The starting design is a 120-residue nanobody for which modelling finds no reliable position on its target, a WGR domain-containing protein from Fodinibius sediminis. All structures and binding effects described here are computed rather than measured, and may be mistaken.

Target sequence, possibly one domain of the protein: MSDIHLRLREYYVKGSYRGFYKVKEQRFRMAGITFVTFANGEKEIFATGPFREGALEAAFKQIDNYYAKQQYRSQAV

Starting nanobody: QVQLVESGGGLVQPGGSLRLSCAASGFTFRKYLMSWVRQAPGEGFEWVSSITPSGLTQDGDSAKGRFTTSRDDAKNTLYLQMSNLQPEDTGVYYCATLLTDDYGNEYESWGQGTQVTVSS

Folding the sequences together gives this model.
Amino acid sequence: MSDIHLRLREYYVKGSYRGFYKVKEQRFRMAGITFVTFANGEKEIFATGPFREGALEAAFKQIDNYYAKQQYRSQAV
Amino acid sequence: QVQLVESGGGLVQPGGSLRLSCAASGFTFRKYLMSWVRQAPGEGFEWVSSITPSGLTQDGDSAKGRFTTSRDDAKNTLYLQMSNLQPEDTGVYYCATLLTDDYGNEYESWGQGTQVTVSS
Repeated sequence: MSDIHLRLREYYVKGSYRGFYKVKEQRFRMAGITFVTFANGEKEIFATGPFREGALEAAFKQIDNYYAKQQYRSQAV
Repeated sequence: QVQLVESGGGLVQPGGSLRLSCAASGFTFRKYLMSWVRQAPGEGFEWVSSITPSGLTQDGDSAKGRFTTSRDDAKNTLYLQMSNLQPEDTGVYYCATLLTDDYGNEYESWGQGTQVTVSS
């Protein structure tokens, strides 16, 4: 429940999420769709969703999965 | 000249399948995120899915588990495989993207749409 609020709060306070910065935002105004691109210098994350906050939430979830996947690969050495 | 042309729509029975295509020209297709959007009569647009240049997909709630979005950059074509179609999936399906003009201004590019009708 509070997960989305914590992610948004980090982003709005720091201007970044887990080391990723928003490098692009595009809006399809007639459809109410936004997509965003985040980057951390090694990886770009593309996400889309309804309005800005929906797209941000999708991006944050992808960033979380990116780090979870890396942790899994490190453990499997 | 930018052009997006949807095809593959039609009349199907509930539970049926359709594959939509969107032929793109006039821009470097492989560089752009592509989206499917639909509209039922008398309603607003509903986002269906998007696919990134690298092939990563994002699905709206109505598409999860039933629709698969893909792209073939060699053919400049976006696809939507729809399965287990229901009457509430009836509508016009558009492919769309956001492009940039020579001055850096973004603009929406939409196809004319293809009609999908799910009815017995």

Numbering runs sequentially along each chain, following no antibody scheme. Every replacement is in the binder, and each candidate is built on and compared with the baseline, the best design so far.

## Candidate 1: Gln58 and Glu108

The replacements are p.Gln58Asp in CDR2 and p.Glu108Trp in CDR3, where neither original residue has assignable contacts. The pair is predicted to weaken binding. The nanobody still has no dependable placement, so contacts cannot explain the decline.

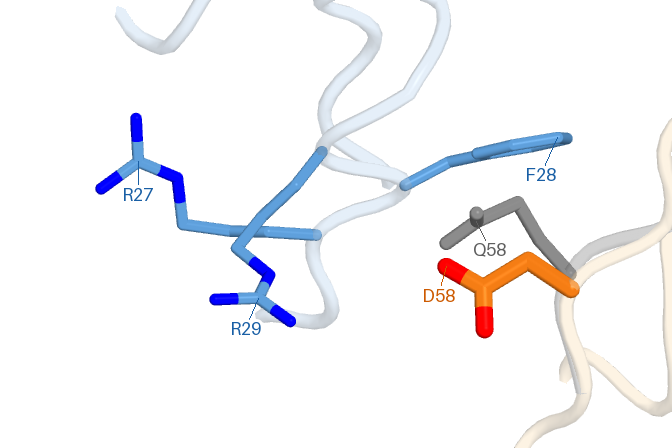
Replacement p.Gln58Asp near target Arg27, Phe28 and Arg29, with the binders superposed, the old side chain gray, the new one orange and target residues blue. The close-ups each come from a single predicted structure, whose polar contacts are dashed; only those that persist from model to model count as bonds in the text.

## Candidate 2: Lys31 and Gln58

Again from the unplaced starting design, p.Lys31Ser in CDR1 accompanies p.Gln58Ala. According to the structural model, they greatly increase binding to the target. A defined complex appears, with Ala58 against target Phe46 and Ser31 making no lasting contact. A small side chain at 58 may let CDR2 approach the aromatic ring, although either replacement could contribute. Both enter the baseline.

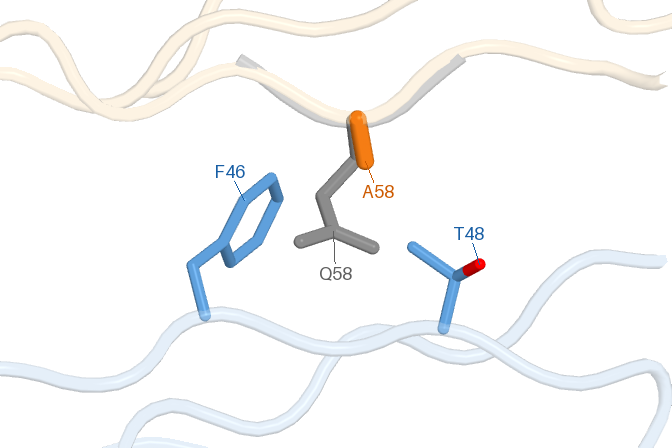
Replacement p.Gln58Ala beside target Phe46 and Thr48, with the binders superposed.

## Candidate 3: Leu33 and Glu108

In CDR1, p.Leu33Ala shortens a side chain lying against target Phe35 and Phe46. Alongside it, p.Glu108Arg replaces a glutamate that touches target Phe28, Arg29 and Met30 and hydrogen-bonds to the backbone of the latter two. The prediction: a far worse binder. No reliable complex remains, plausibly because hydrophobic contact shrinks and arginine's side chain cannot accept hydrogen bonds as a carboxylate does.

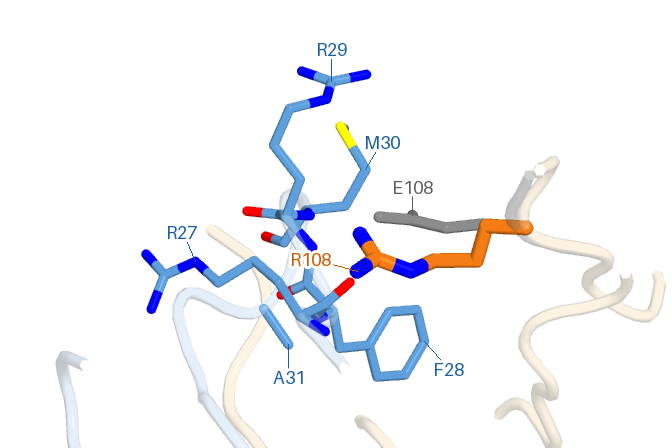
Replacement p.Glu108Arg, overlaid on the baseline complex, near target Phe28, Arg29 and Met30.

## Candidate 4: Ala58 and Tyr103

Here p.Ala58Gln restores glutamine beside target Phe46, while p.Tyr103Ser alters a CDR3 residue with no persistent contact. When the pair is modelled, the complex is destabilized. Gln58 hydrogen-bonds to the backbone of target Phe46 and touches target Phe46, Ala47 and Thr48, but binder Glu108 loses its packing against target Arg29. Accommodating glutamine may cost more than its added contacts return.

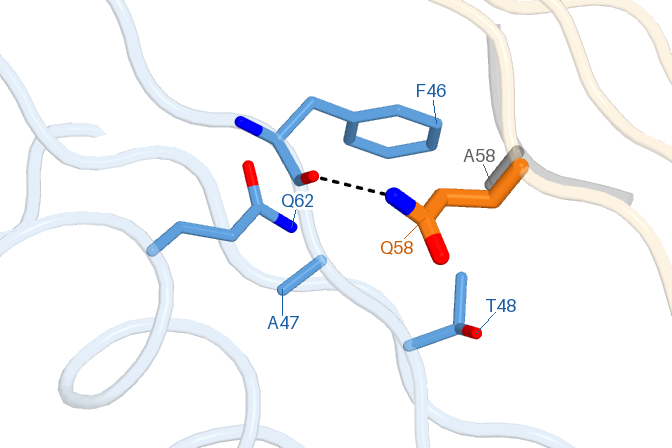
Replacement p.Ala58Gln beside target Phe46, Ala47 and Thr48.

## Candidate 5: Thr57 and Glu108

This candidate combines p.Thr57Val, at a CDR2 residue grazing target Phe46, with p.Glu108Tyr, at the glutamate bonded to the backbone of target Arg29 and Met30. The combination is expected to weaken binding severely. The nanobody's placement becomes uncertain, probably because a bulky phenol cannot reproduce the carboxylate's hydrogen bonds.

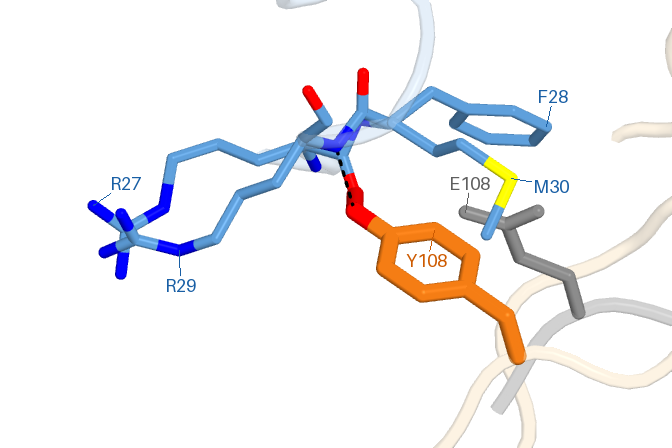
Replacement p.Glu108Tyr near target Phe28, Arg29 and Met30.

## Candidate 6: Thr57 and Leu98

Two isoleucines arrive: p.Thr57Ile at the edge of target Phe46, and p.Leu98Ile in CDR3, where leucine rests on target Gln26 and Phe28. In the structural model, they increase binding. Both keep their predecessors' partners, and binder Glu108 stops packing against target Arg29, so the contacts offer no clear explanation. Isoleucine's branching near the backbone might steady position 98. Both replacements are carried forward.

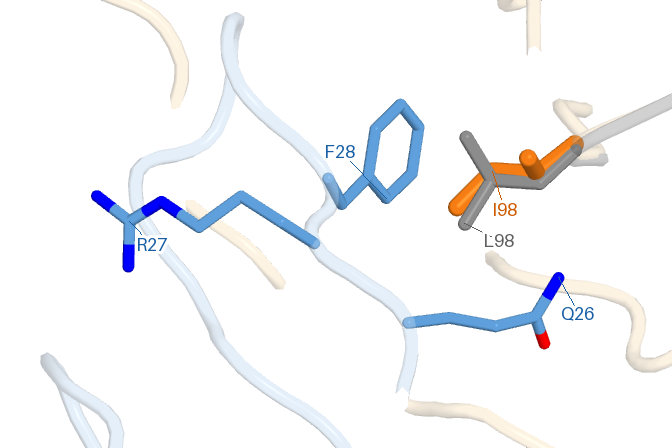
Replacement p.Leu98Ile beside target Gln26, Arg27 and Phe28.

## Candidate 7: Leu33 and Thr52

Replacement p.Leu33Thr changes the leucine touching target Phe35 and Phe46, and p.Thr52Asn changes a CDR2 neighbour of target Phe46. The computed result: a better binder. Thr33 retains only target Phe35, while Asn52 keeps target Phe46 and adds a hydrogen bond to target Glu44. That amide-to-carboxylate bond may outweigh the lost packing, which includes binder Val37 against target Ala31. The baseline takes both replacements.

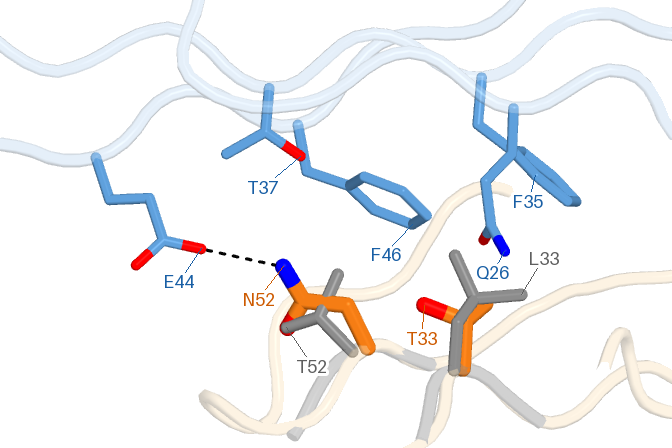
Replacements p.Leu33Thr and p.Thr52Asn near target Phe35, Glu44 and Phe46.

## Candidate 8: Ile98 and Thr100

With p.Ile98Leu, leucine returns to the site facing target Gln26 and Phe28; p.Thr100Leu changes a CDR3 residue without a steady partner. When these are modelled, the complex becomes less stable. Leu98 meets the same target residues, Leu100 finds no lasting contact, and binder Val37 regains target Ala31. The contacts leave the decline unexplained, though it agrees with a preference for isoleucine at 98.

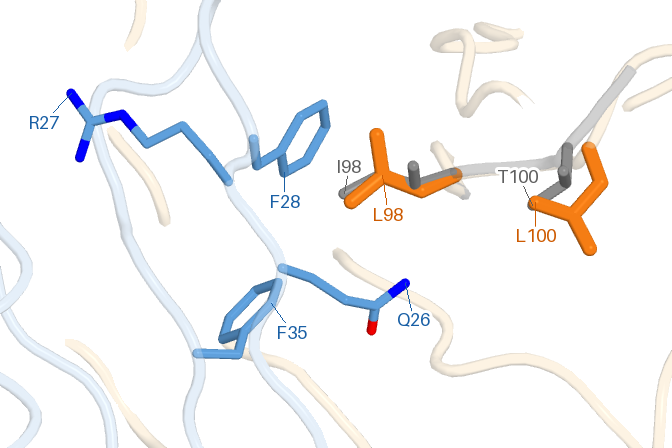
Replacements p.Ile98Leu and p.Thr100Leu with target Gln26, Phe28 and Phe35.

## Candidate 9: Thr33 and Asn52

Replacement p.Thr33Gln lengthens the residue on target Phe35, and p.Asn52Tyr replaces the amide that bonds to target Glu44 and touches target Phe46. Together they are predicted to weaken binding sharply. No trustworthy arrangement emerges, suggesting that the larger side chains crowd this patch.

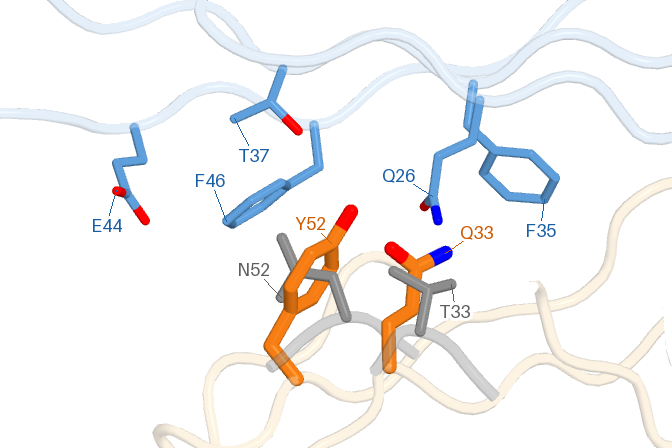
Replacements p.Asn52Tyr and p.Thr33Gln near target Phe35, Glu44 and Phe46.

## Candidate 10: Ala58 and Glu108

Here p.Ala58Arg puts a long cation where alanine meets target Phe46, and p.Glu108Met removes the carboxylate bonded to the backbone of target Arg29 and Met30. According to the model, binding decreases greatly. The complex loses its definition. Methionine is a poor hydrogen-bond acceptor and arginine may be too large, so either could be responsible.

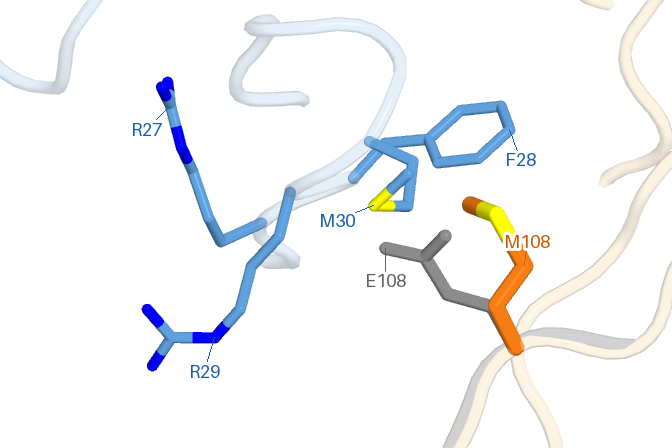
Replacement p.Glu108Met, overlaid on the baseline complex, near target Phe28, Arg29 and Met30.

## Candidate 11: Ser50 and Ala58

In CDR2, p.Ser50Asn enlarges a residue touching target Phe35 and Phe46, and p.Ala58Val enlarges another touching target Phe46. The predicted outcome: a much worse binder. Both keep their partners, and Val58 also reaches target Ala47 and Thr48. Among shifts elsewhere, binder Val37 moves from target Phe28 to Ala31, and hydrogen bonds vanish from binder Asn52 to target Glu44 and from binder Glu106 to target Gln26. The extra bulk seems to displace the wider interface.

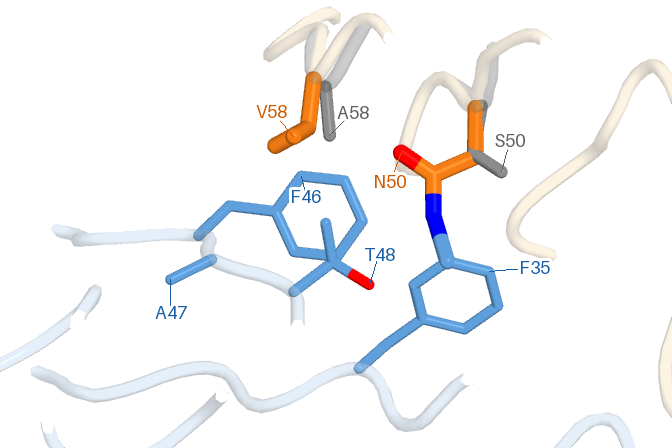
Replacements p.Ala58Val and p.Ser50Asn beside target Phe35, Phe46, Ala47 and Thr48.

## Candidate 12: Asn52 and Ile57

Replacement p.Asn52His alters a hydrogen-bond partner of target Glu44, while p.Ile57Val trims a residue that only brushes target Phe46. When the pair is modelled, the complex is strongly destabilized. Both residues keep their contact with target Phe46, but His52 bonds to target Thr37 instead, and binder Ser54 also releases target Glu44. Losing both bonds to that carboxylate is the likely cost.

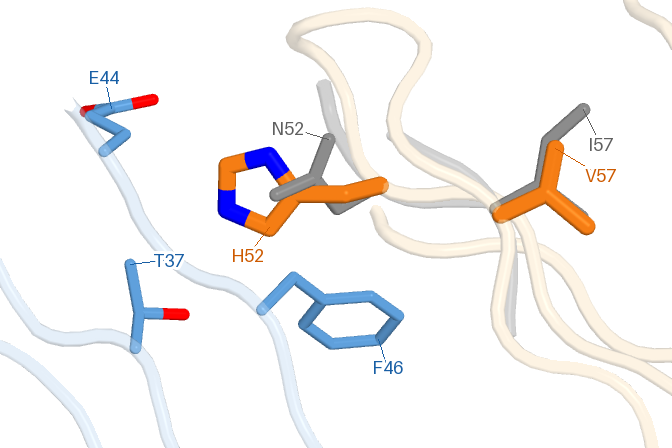
Replacements p.Asn52His and p.Ile57Val near target Thr37, Glu44 and Phe46.

## Candidate 13: Thr33 and Ala96

This candidate pairs p.Thr33Asn, at the contact with target Phe35, with p.Ala96Leu, where a CDR3 alanine meets target Phe28. The replacements are expected to weaken binding greatly. The nanobody can no longer be placed with confidence. Leucine may overfill the space beside one ring, and asparagine lacks threonine's methyl group for packing against the other.

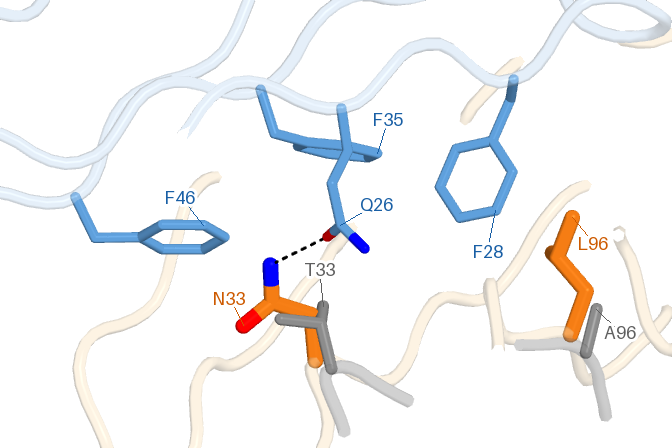
Replacements p.Thr33Asn and p.Ala96Leu near target Phe28 and Phe35.

## Candidate 14: Ser35 and Leu56

In CDR1, p.Ser35Thr adds a methyl group to a residue touching target Phe28; in CDR2, p.Leu56Val shortens one spanning target Glu44 and Phe46. The structural model indicates a large decrease in binding. Thr35 keeps its partner, Val56 loses target Glu44, and binder Val37 trades target Phe28 for Ala31. Crowding at 35 and insufficient reach at 56 are both plausible.

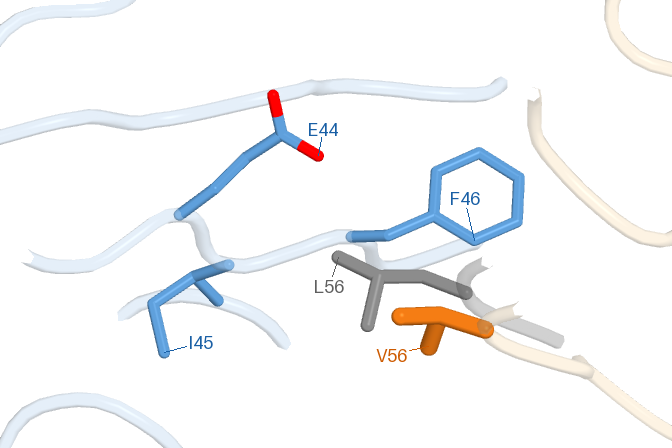
Replacement p.Leu56Val beside target Glu44, Ile45 and Phe46.

## Candidate 15: Asn52 and Ala58

Both p.Asn52Leu and p.Ala58Val add hydrophobic bulk to residues touching target Phe46, the first also removing the amide bonded to target Glu44. The prediction: a far poorer binder. Both new residues still meet the ring, but leucine's side chain cannot hydrogen-bond. Although some contacts form elsewhere, binder Val37, Ser50 and Leu56 lose target Phe28, Phe35 and Phe46, respectively. Hydrophobicity apparently cannot compensate for the missing bond and altered fit.

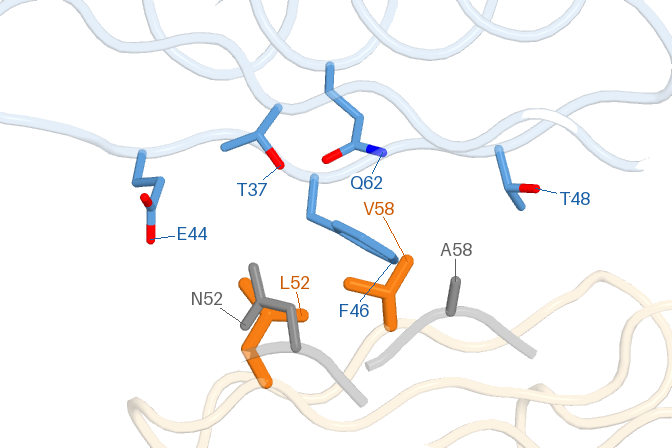
Replacements p.Asn52Leu and p.Ala58Val near target Glu44, Phe46 and Thr48.

## Candidate 16: Ala58 and Glu106

Here p.Ala58Trp introduces an indole where alanine meets target Phe46, and p.Glu106Thr shortens the CDR3 residue hydrogen-bonded to target Gln26. On modelling, the complex is greatly destabilized. No clear binding geometry survives. Tryptophan probably does not fit, and threonine may be too short to preserve the bond.

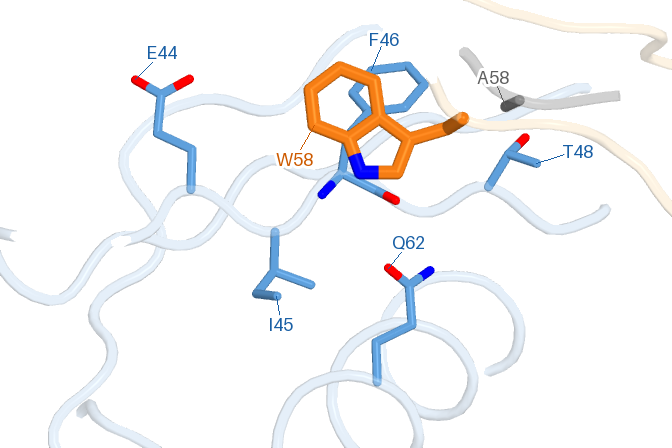
Replacement p.Ala58Trp near target Glu44, Phe46 and Thr48.

## Candidate 17: Ser35 and Asn52

Tyrosine enters twice: p.Ser35Tyr at the contact with target Phe28, and p.Asn52Tyr at the contact with target Glu44 and Phe46. The pair is predicted to weaken binding severely. The nanobody has no settled position, perhaps because sites suited to compact residues leave no room for aromatic stacking.

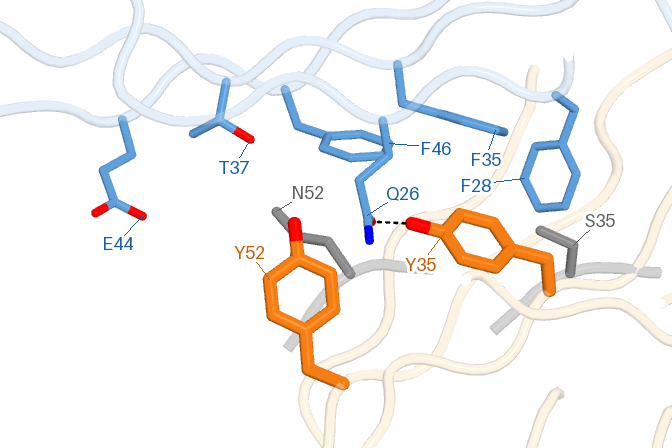
Replacements p.Ser35Tyr and p.Asn52Tyr near target Phe28, Glu44 and Phe46.

## Candidate 18: Ser50 and Ala96

Replacement p.Ser50Gly removes the side chain touching target Phe35 and Phe46, while p.Ala96Lys extends the one against target Phe28. According to the model, binding falls steeply. New contacts cannot be reliably assigned. Glycine may leave a gap, and lysine would probably bury a charge in a tight, nonpolar site.

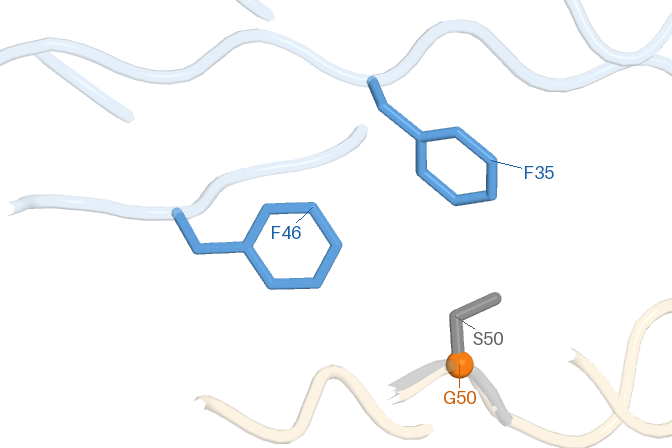
Replacement p.Ser50Gly, overlaid on the baseline complex, beside target Phe35 and Phe46.

## Candidate 19: Asn52 and Glu108

With p.Asn52Asp, a partner of target Glu44 becomes acidic; with p.Glu108Arg, the partner of the target's Arg29 and Met30 backbone becomes basic. The computed outcome: a much worse binder. The model yields no convincing complex. Each replacement would bring like charges together and forfeit hydrogen bonding, so both may contribute.

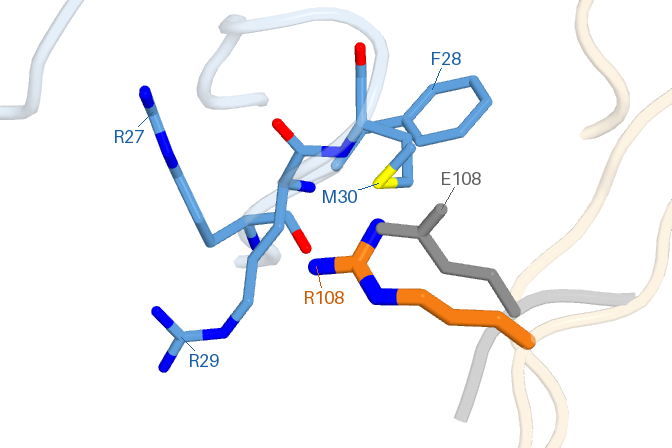
Replacement p.Glu108Arg, superposed on the baseline complex, near target Arg27, Phe28, Arg29 and Met30.

## What the target asks of a binder

The best design is candidate 7, predicted to bind far better than the start through a confidently modelled interface. It carries p.Lys31Ser, p.Leu33Thr, p.Thr52Asn, p.Thr57Ile, p.Gln58Ala and p.Leu98Ile.

Final sequence: QVQLVESGGGLVQPGGSLRLSCAASGFTFRSYTMSWVRQAPGEGFEWVSSINPSGLIADGDSAKGRFTTSRDDAKNTLYLQMSNLQPEDTGVYYCATILTDDYGNEYESWGQGTQVTVSS

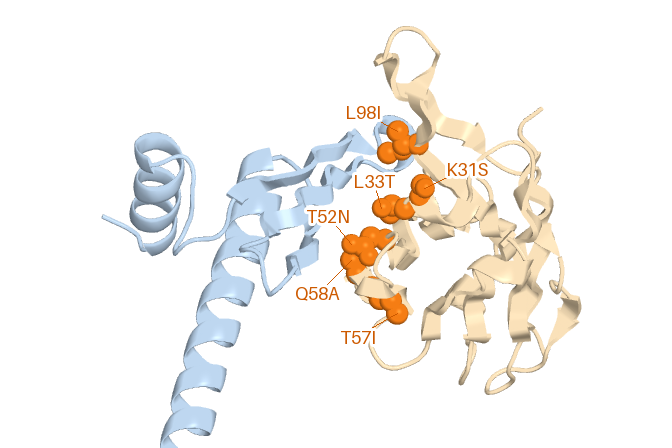
The whole final complex, with the target pale blue, the binder pale orange and side chains that differ from the start as orange spheres.

Because replacements come in pairs throughout, preferences at single positions are inferences. The predictions favor mostly compact side chains around three target phenylalanines. Target Phe28 takes binder Ser35, Ala96 and Ile98; target Phe35 takes binder Thr33 and Ser50; and target Phe46 takes binder Ser50, Asn52, Leu56 and Ala58. The binder's framework extends this nonpolar surface, with Val37, Phe45 and Trp110 covering target Phe28 and Met30 between them, and Trp47 meeting target Ile33 and Thr48.

The predictions also favor specific polar partners: binder Glu108 for the backbone of target Arg29 and Met30, the donors Asn52 and Ser54 for target Glu44, and binder Glu106 for target Gln26. They argue against replacing binder Glu108 or Asn52, against added bulk at binder positions 35, 50, 58 and 96, and against gaining local packing at the expense of these hydrogen bonds.